Researcher: What surface does the binder cover on this target, a cupin 2 conserved barrel domain protein from Acidobacteriota?

The target sequence is MPNRRDLFKLTALNALAAFAADKLPNSTRGSAQANVTHETFGDVHVYFDGPTDQLSAMTAGSLLLKPGMSPHPPHQHPEEEIMLVTEGTGEISINGKITKVANGSMMFCEANVSHGIVNTGGVPMMFYYYKWKR

The starting minibinder is SEEEKIAIIVKKGKKLRKEAKTKKELEREAERIRNYAKRNGYSEELMLIVDFLSGLVIDDFEYKMKNIV

The predicted pose of the binder on its target:
């Protein structure tokens, strides 16, 4: 018979399982359906954020980044990432190596590699980002 | 029942995770969930689960704010 500690662990595990994020549905979302956050450095639109059948986490969004700004210092995370620049100009760093980017530039960064982006131009820079992990 | 109580806080936590747009909103709504549970006689053990789920939402929000891209 389960003791009180084992019963609590089962209850907590069941609650956690029930709390799991729902799998992302098949869908198409425009900017009006995205979750918008207005930051001092620019506007963040999150279109998709959740698990899939093949991924434990996937985030897809865009950032309209103000001139001279970065969303944060270069950083790293366990997600792999693609960025696609669609407007404006700037710089992307990977492990400190800087590449100039413009419309059509695309970054791929594997897990736990330091990366960053800055708008070095005089107009807003739009880029899309796609992060995922198993 | 305890099962019903858990289902309620899970549903409230999922709504919080989906709808919070700022840290202030997140903290305010997490406190409302905690107060709901206290008013409705959740045991000390269930309150640990309430706090754990709220903590997961808060930690995830902070991670995402620090790791936008």
């Amino acid at each position: 018979m389960p003791n009180r500690r084992d019963l609590f662990k089962l209850t907590a595990l069941n609650a956690l399982a029930a709390f799991a994020a729902d799998k992302l549905p098949n869908s198409t979302r425009g900017s009006a359906q995205a979750n918008v956050t207005h930051e001092t450095f620019g506007d963040v639109h999150v279109y998709f954020d959740g698990p899939t059948d093949q991924l434990s986490a996937m985030t897809a969004g865009s950032l309209l980044l103000k001139p001279g700004m970065s969303p944060h210092p270069p950083h790293q995370h366990p997600e792999e990432e693609i960025m696609l620049v669609t407007e404006g100009t700037g710089e992307i760093s990977i492990n400190g190596k800087i590449t100039k980017v413009a419309n059509g530039s695309m970054m791929f960064c594997e897990a736990n590699v330091s990366h960053g982006i800055v708008n070095t131009g005089g107009v807003p820079m739009m880029f899309y980002y796609y992060k995922w992990k198993r | 029942s305890e099962e019903e109580k858990i289902a309620i806080i899970v549903k409230k936590g999922k709504k919080l995770r989906k709808e919070a747009k700022t840290k202030k909103e997140l903290e305010r709504e997490a406190e409302r969930i905690r107060n709901y549970a206290k008013r409705n006689g959740y045991s000390e053990e269930l309150m640990l689960i309430v706090d754990f789920l709220s903590g997961l939402v808060i930690d995830d929000f902070e991670y995402k704010m620090k790791n936008i891209v």

Modeller: It covers two patches. Binder helices 1 and 3 hold a largely nonpolar target helix, from Phe8 to Phe19, while the binder's tail reaches histidines and aromatic residues in the barrel. All structures and binding effects here are computed, not measured.

Researcher: Binder Arg17, in helix 1, hydrogen-bonds to the backbone of target Phe19 and lies against Phe19 and Ala21. Does R17A enhance binding?

Modeller: No, it reduces predicted binding. Alanine keeps no lasting contact, probably because it is too short. The parent, our best design so far, stays.

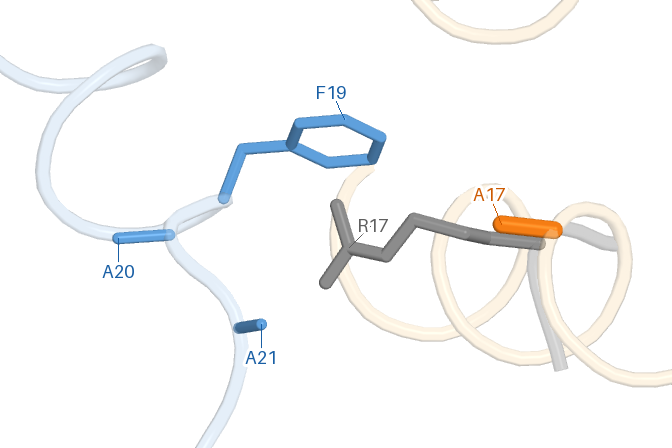
R17A beside target Phe19, Ala20 and Ala21, with the old side chain gray, the new one orange and target residues blue. Here and below, any dashes link polar atoms that lie close in one sampled model; the discussion ignores those that don't recur across predictions.

Researcher: Does a larger replacement for that arginine, R17L, strengthen the hold?

Modeller: No, modelled binding gets weaker. Leucine also loses the contacts, and new hydrogen bonds from binder Lys18 and Lys21 to target Asn35 and Val36 apparently cannot compensate.

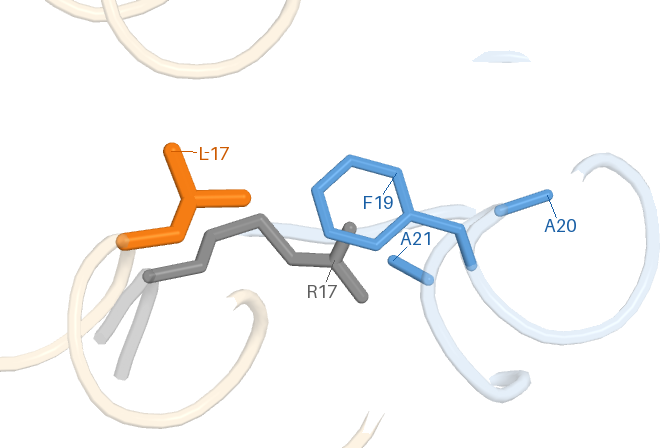
R17L beside target Phe19, Ala20 and Ala21.

Researcher: Binder Lys64, in helix 3, forms a salt bridge with target Asp49, and tail residue Ile68 touches target Phe41 and Val44. What is expected of K64L+I68Y?

Modeller: Probably diminished binding. Leu64 only grazes the target, while Tyr68 keeps the packing and hydrogen-bonds to target Glu39 and, through its backbone, Lys131. The lost bridge may outweigh those bonds, though this mutant cannot separate the swaps.

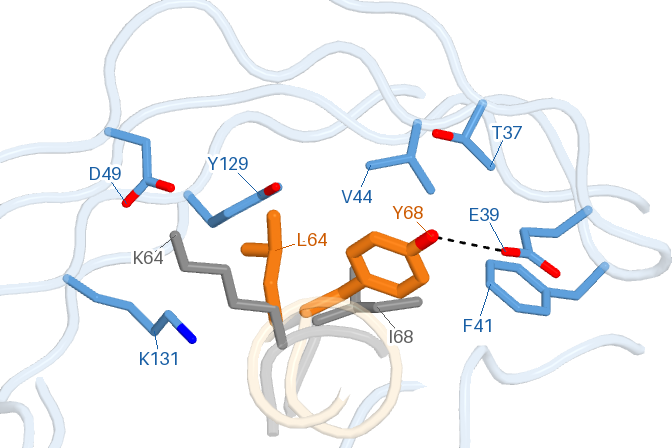
K64L+I68Y with target Glu39, Phe41, Val44 and Asp49.

Researcher: Is I68Y alone predicted to give the better binder?

Modeller: No, a comparable one. Tyrosine makes the same new bonds, while binder Tyr63 loses its hydrogen bond to target Glu79. That points to K64L as the pair's liability.

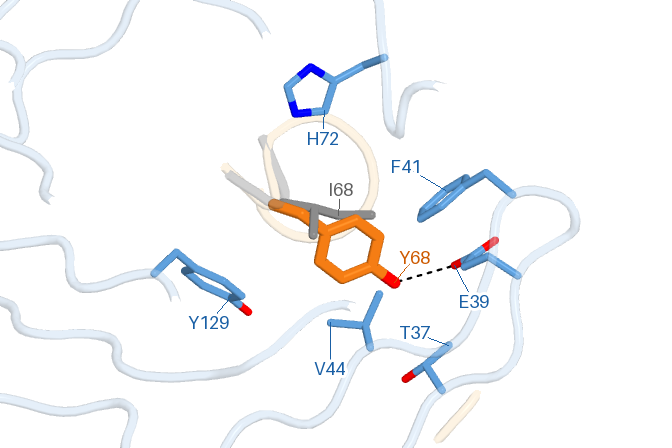
I68Y with target Glu39, Phe41 and Val44.

Researcher: Binder Glu25, in helix 2, has no stable target contact. Would E25Q compromise the hold?

Modeller: Unlikely; the predicted hold stays about the same. Glutamine also has no partner on the target, so this charge seems unimportant.

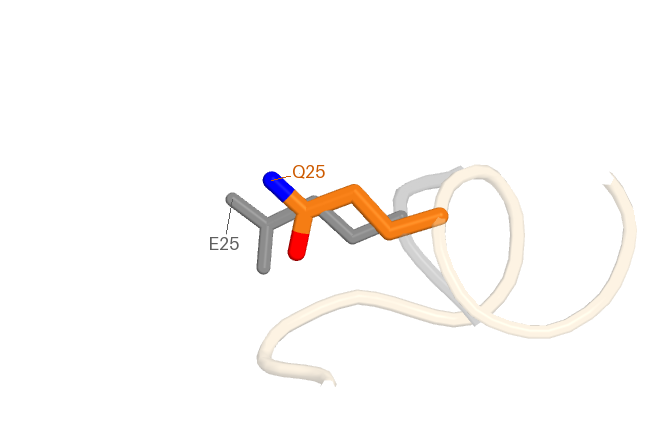
E25Q, with no target residue near enough to draw.

Researcher: Binder Lys14, in helix 1, pairs with target Asp22, touches Phe19 and hydrogen-bonds to the Ala18 backbone. Does K14H+I68Y, with the same tail swap, enhance binding?

Modeller: No, predicted binding falls sharply. His14 keeps only the Phe19 contact, and Tyr68 behaves as before. Since I68Y alone is neutral, the likely cause is histidine lacking lysine's reach and dependable charge.

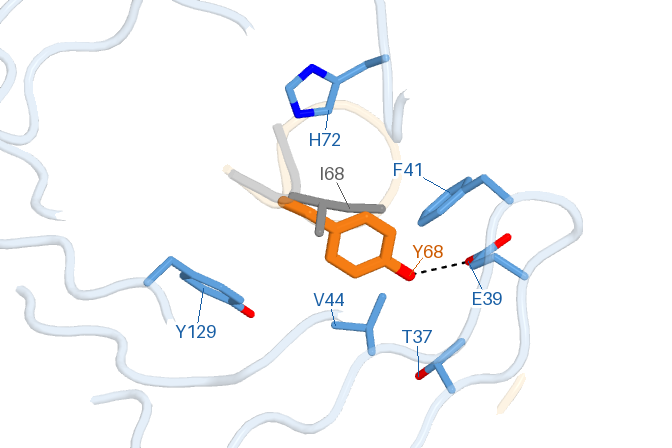
The I68Y swap with target Glu39, Phe41 and Val44.

Researcher: Does R17K, keeping the binder's positive charge beside target Phe19 and Ala21, strengthen the hold?

Modeller: No, computed binding weakens. Lysine settles on no target residue, suggesting that arginine's flat, hydrogen-bonding tip matters beyond its charge.

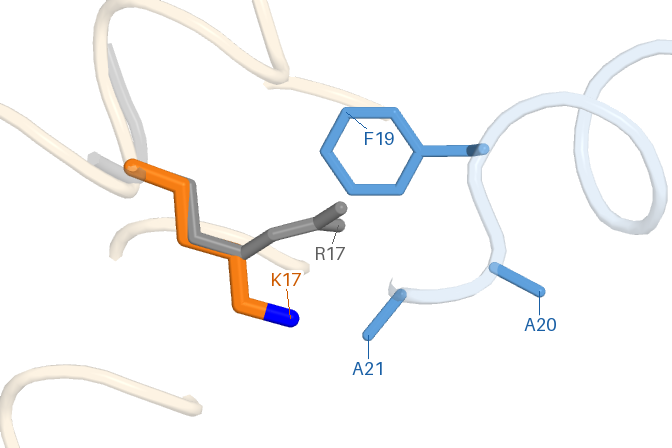
R17K beside target Phe19, Ala20 and Ala21.

Researcher: Binder Thr22, in a loop, has no regular target partner, while Leu48, in helix 3, rests on target Phe8. What should we expect from T22S+L48K?

Modeller: Probably weaker binding, by prediction. Neither new residue engages the target. Losing nonpolar contact with Phe8 is a plausible cause, though neither swap is isolated.

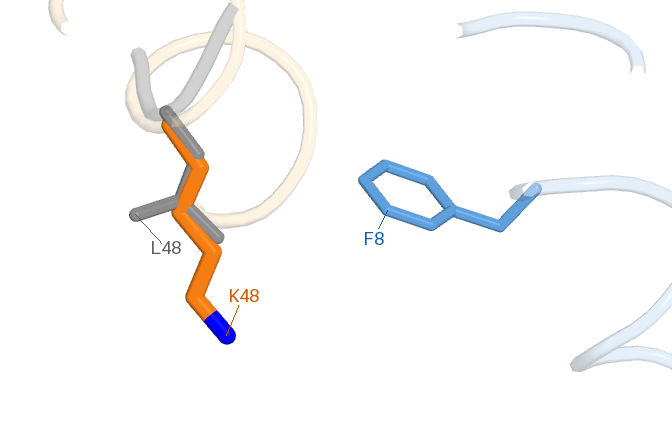
The L48K swap beside target Phe8.

Researcher: Binder Val10, in helix 1, nestles against target Ala15, Ala18 and Phe19. Is V10L the better binder?

Modeller: No, it is predicted worse. Leucine loses Ala18, binder Ile6 leaves target Ala15, and binder Glu45 loses its bridge to target Arg4. Despite gains near the tail, the extra bulk may unsettle the helices' fit.

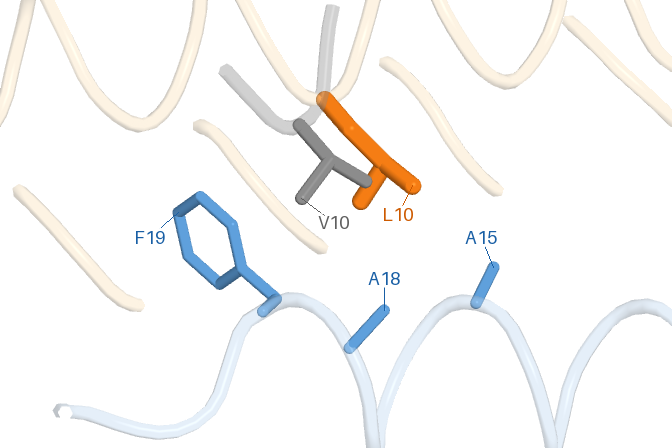
V10L with target Ala15, Ala18 and Phe19.

Researcher: Would K64E, at the binder's salt bridge to target Asp49, compromise the hold?

Modeller: Yes, that is the prediction. Glutamate puts a negative charge near Asp49, presumably turning attraction into repulsion.

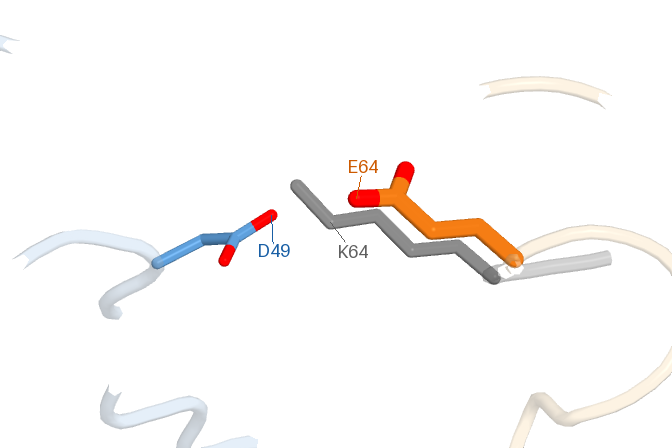
K64E beside target Asp49.

Researcher: Does R17V, replacing the arginine that bonds to target Phe19, enhance binding?

Modeller: No, predicted binding is far worse. No reliable bound arrangement emerges, so contacts cannot explain why valine costs more than the other replacements.

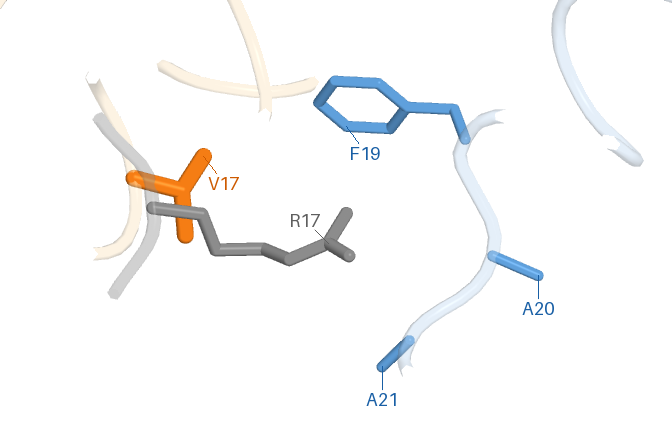
R17V with target Phe19, Ala20 and Ala21.

Researcher: Binder Phe52, in helix 3, just brushes target Leu16. The binder's terminal Val69 touches target Met83, Phe127 and Tyr129, its backbone bonding to His72, His75, His77 and His115. Does F52L+V69F strengthen the hold?

Modeller: Yes, predicted binding strengthens, and this mutant becomes the parent. Leu52 settles against Leu16. Phe69 keeps Phe127 and Tyr129 and adds packing with target Phe41, Val44, Leu63, Pro71 and His72, although the tail loses some hydrogen bonds. Better nonpolar fit probably helps, but either swap could be responsible.

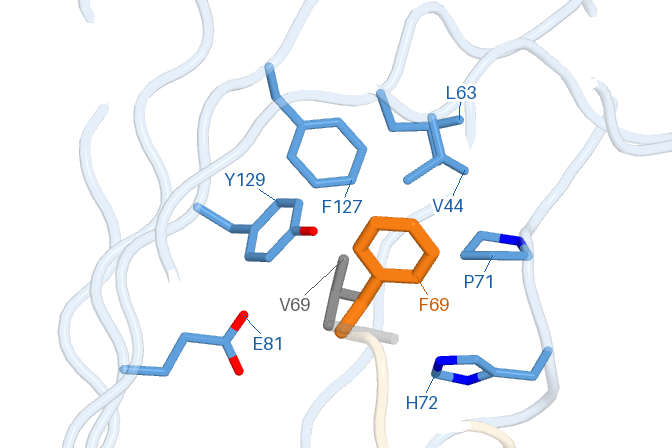
The V69F swap among target Val44, Leu63, Pro71, His72, Phe127 and Tyr129.

Researcher: Binder Asn67, ending helix 3, touches target His77 and bonds through its backbone to Lys131. What is expected of N67S+F69Y, which also alters the ring in that pocket?

Modeller: Binding is expected to diminish. Ser67 keeps those contacts, but Tyr69 loses target Phe127, Tyr129 and His115. The pocket may accommodate a hydroxyl poorly, though serine could contribute.

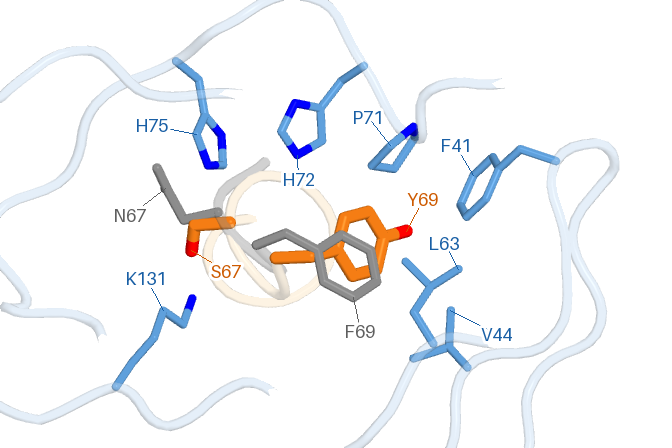
N67S+F69Y with target Phe41, Val44, His72, His75 and Lys131.

Researcher: Binder Gly13, in helix 1, hardly reaches target Phe19. Is G13L the better binder?

Modeller: Yes, it is predicted better and becomes the parent. Leu13 and binder Leu56 now press against Phe19, and binder Lys14 adds a bond to the target's Ala20 backbone. Leucine probably fills a gap and may also steady the helix.

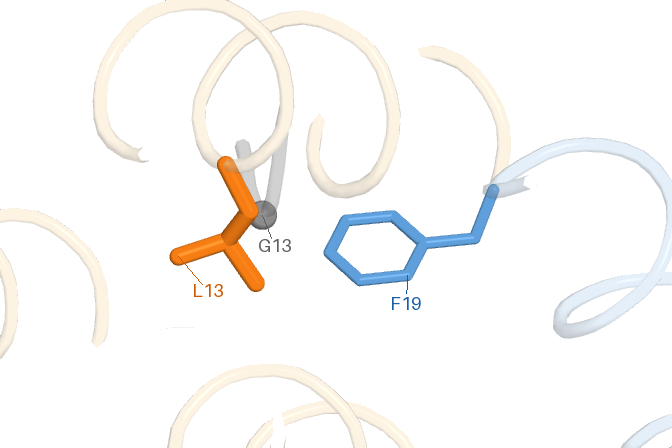
G13L beside target Phe19.

Researcher: Binder Tyr63, in helix 3, lies against target Pro78 and Glu79, hydrogen-bonding to the latter. Would Y63A compromise the hold?

Modeller: Yes, the modelled hold loosens. Alanine loses those contacts, probably because they need the ring and its hydroxyl.

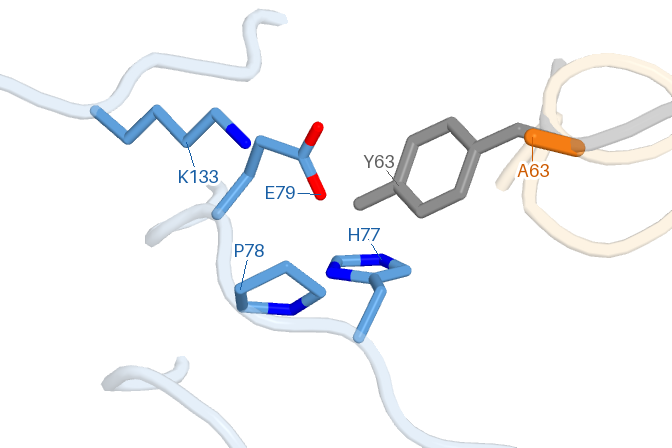
Y63A near target His77, Pro78 and Glu79.

Researcher: Does N67T, where binder Asn67 meets target His77 and Lys131, enhance binding?

Modeller: Yes, it enhances predicted binding and is carried forward. Threonine keeps those contacts and adds a side-chain hydrogen bond to Lys131, while the tail's backbone bonds rearrange. Serine shows no such bond in N67S+F69Y, so threonine's branching may help orient the hydroxyl.

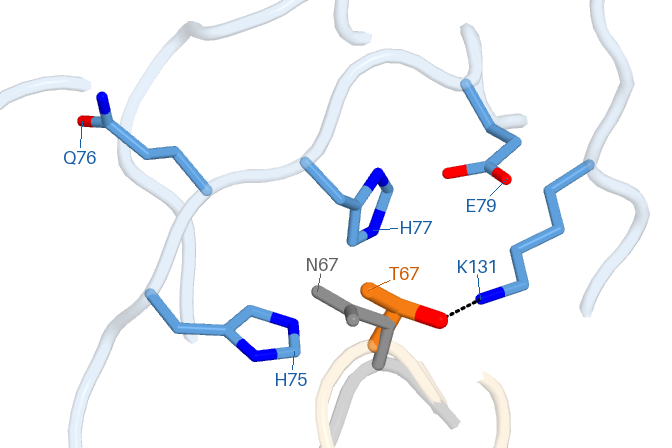
N67T with target His75, His77 and Lys131.

Researcher: Binder Val10 now touches target Ala18 and Phe19, and binder Lys18, also in helix 1, skims target Asn35. Does V10A+K18R strengthen the hold?

Modeller: No, predicted binding stays roughly level, so the parent stands. Both positions keep their contacts, though binder Leu52 leaves target Leu16. A small side chain seems sufficient at position 10, at least in this pairing.

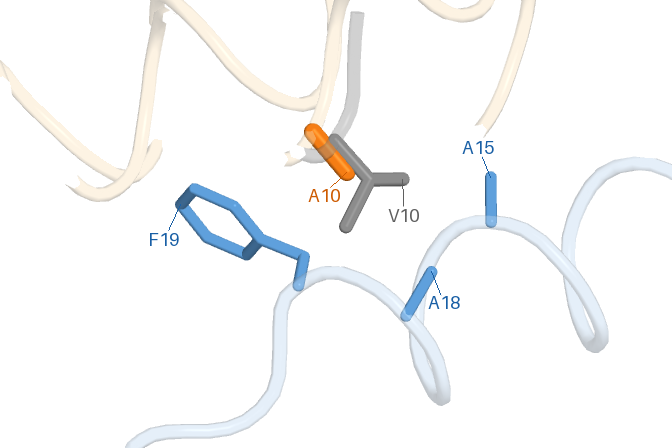
The V10A swap with target Ala15, Ala18 and Phe19.

Researcher: What is the expected outcome of V10W at that same valine?

Modeller: Probably a large loss in modelled binding. Tryptophan keeps the packing and bonds to the target's Ala18 backbone, but binder Lys14 loses its own bond there and Leu13 leaves target Phe19. Although helix 3 gains contacts, the large ring probably crowds its neighbours.

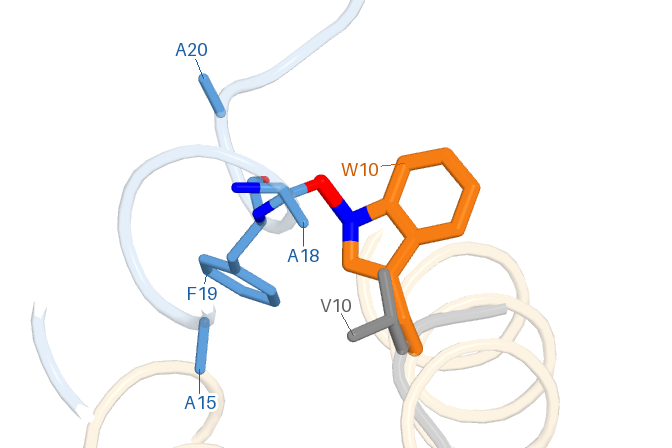
V10W with target Ala15, Ala18, Phe19 and Ala20.

Researcher: Which design is best overall?

Modeller: The one carrying G13L+F52L+N67T+V69F. It is predicted to bind far better than the start, with a confidently modelled interface.

Its sequence is SEEEKIAIIVKKLKKLRKEAKTKKELEREAERIRNYAKRNGYSEELMLIVDLLSGLVIDDFEYKMKTIF

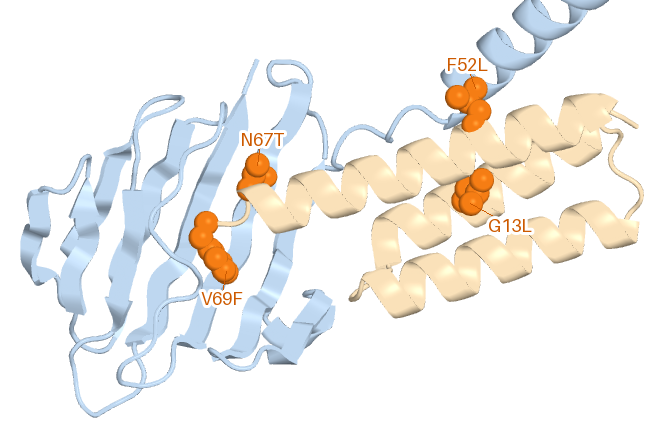
The final complex, with the target pale blue, the binder pale orange and side chains that differ from the start as orange spheres.

Researcher: What does this target want from a binder?

Modeller: The predictions favor nonpolar cover for its helix: binder Leu13, Leu53, Leu56 and Val57 around target Phe19, and binder Leu48 and Ile49 on target Phe8. Binder position 10 does best small, with Lys14 and Arg17 nearby to reach the target's backbone.

At the barrel, they favor binder Tyr63 against target Glu79, Lys64 opposite target Asp49, and Thr67 bonded to target Lys131. Binder Phe69 in the pocket and Leu52 on target Leu16 are favored as a pair.

On the binder, they argue against bulk at 10, replacing Lys14 or Arg17, trimming Tyr63 and removing the positive charge at 64. Less certainly, they disfavor a charge at 48 or a hydroxyl on the ring at 69.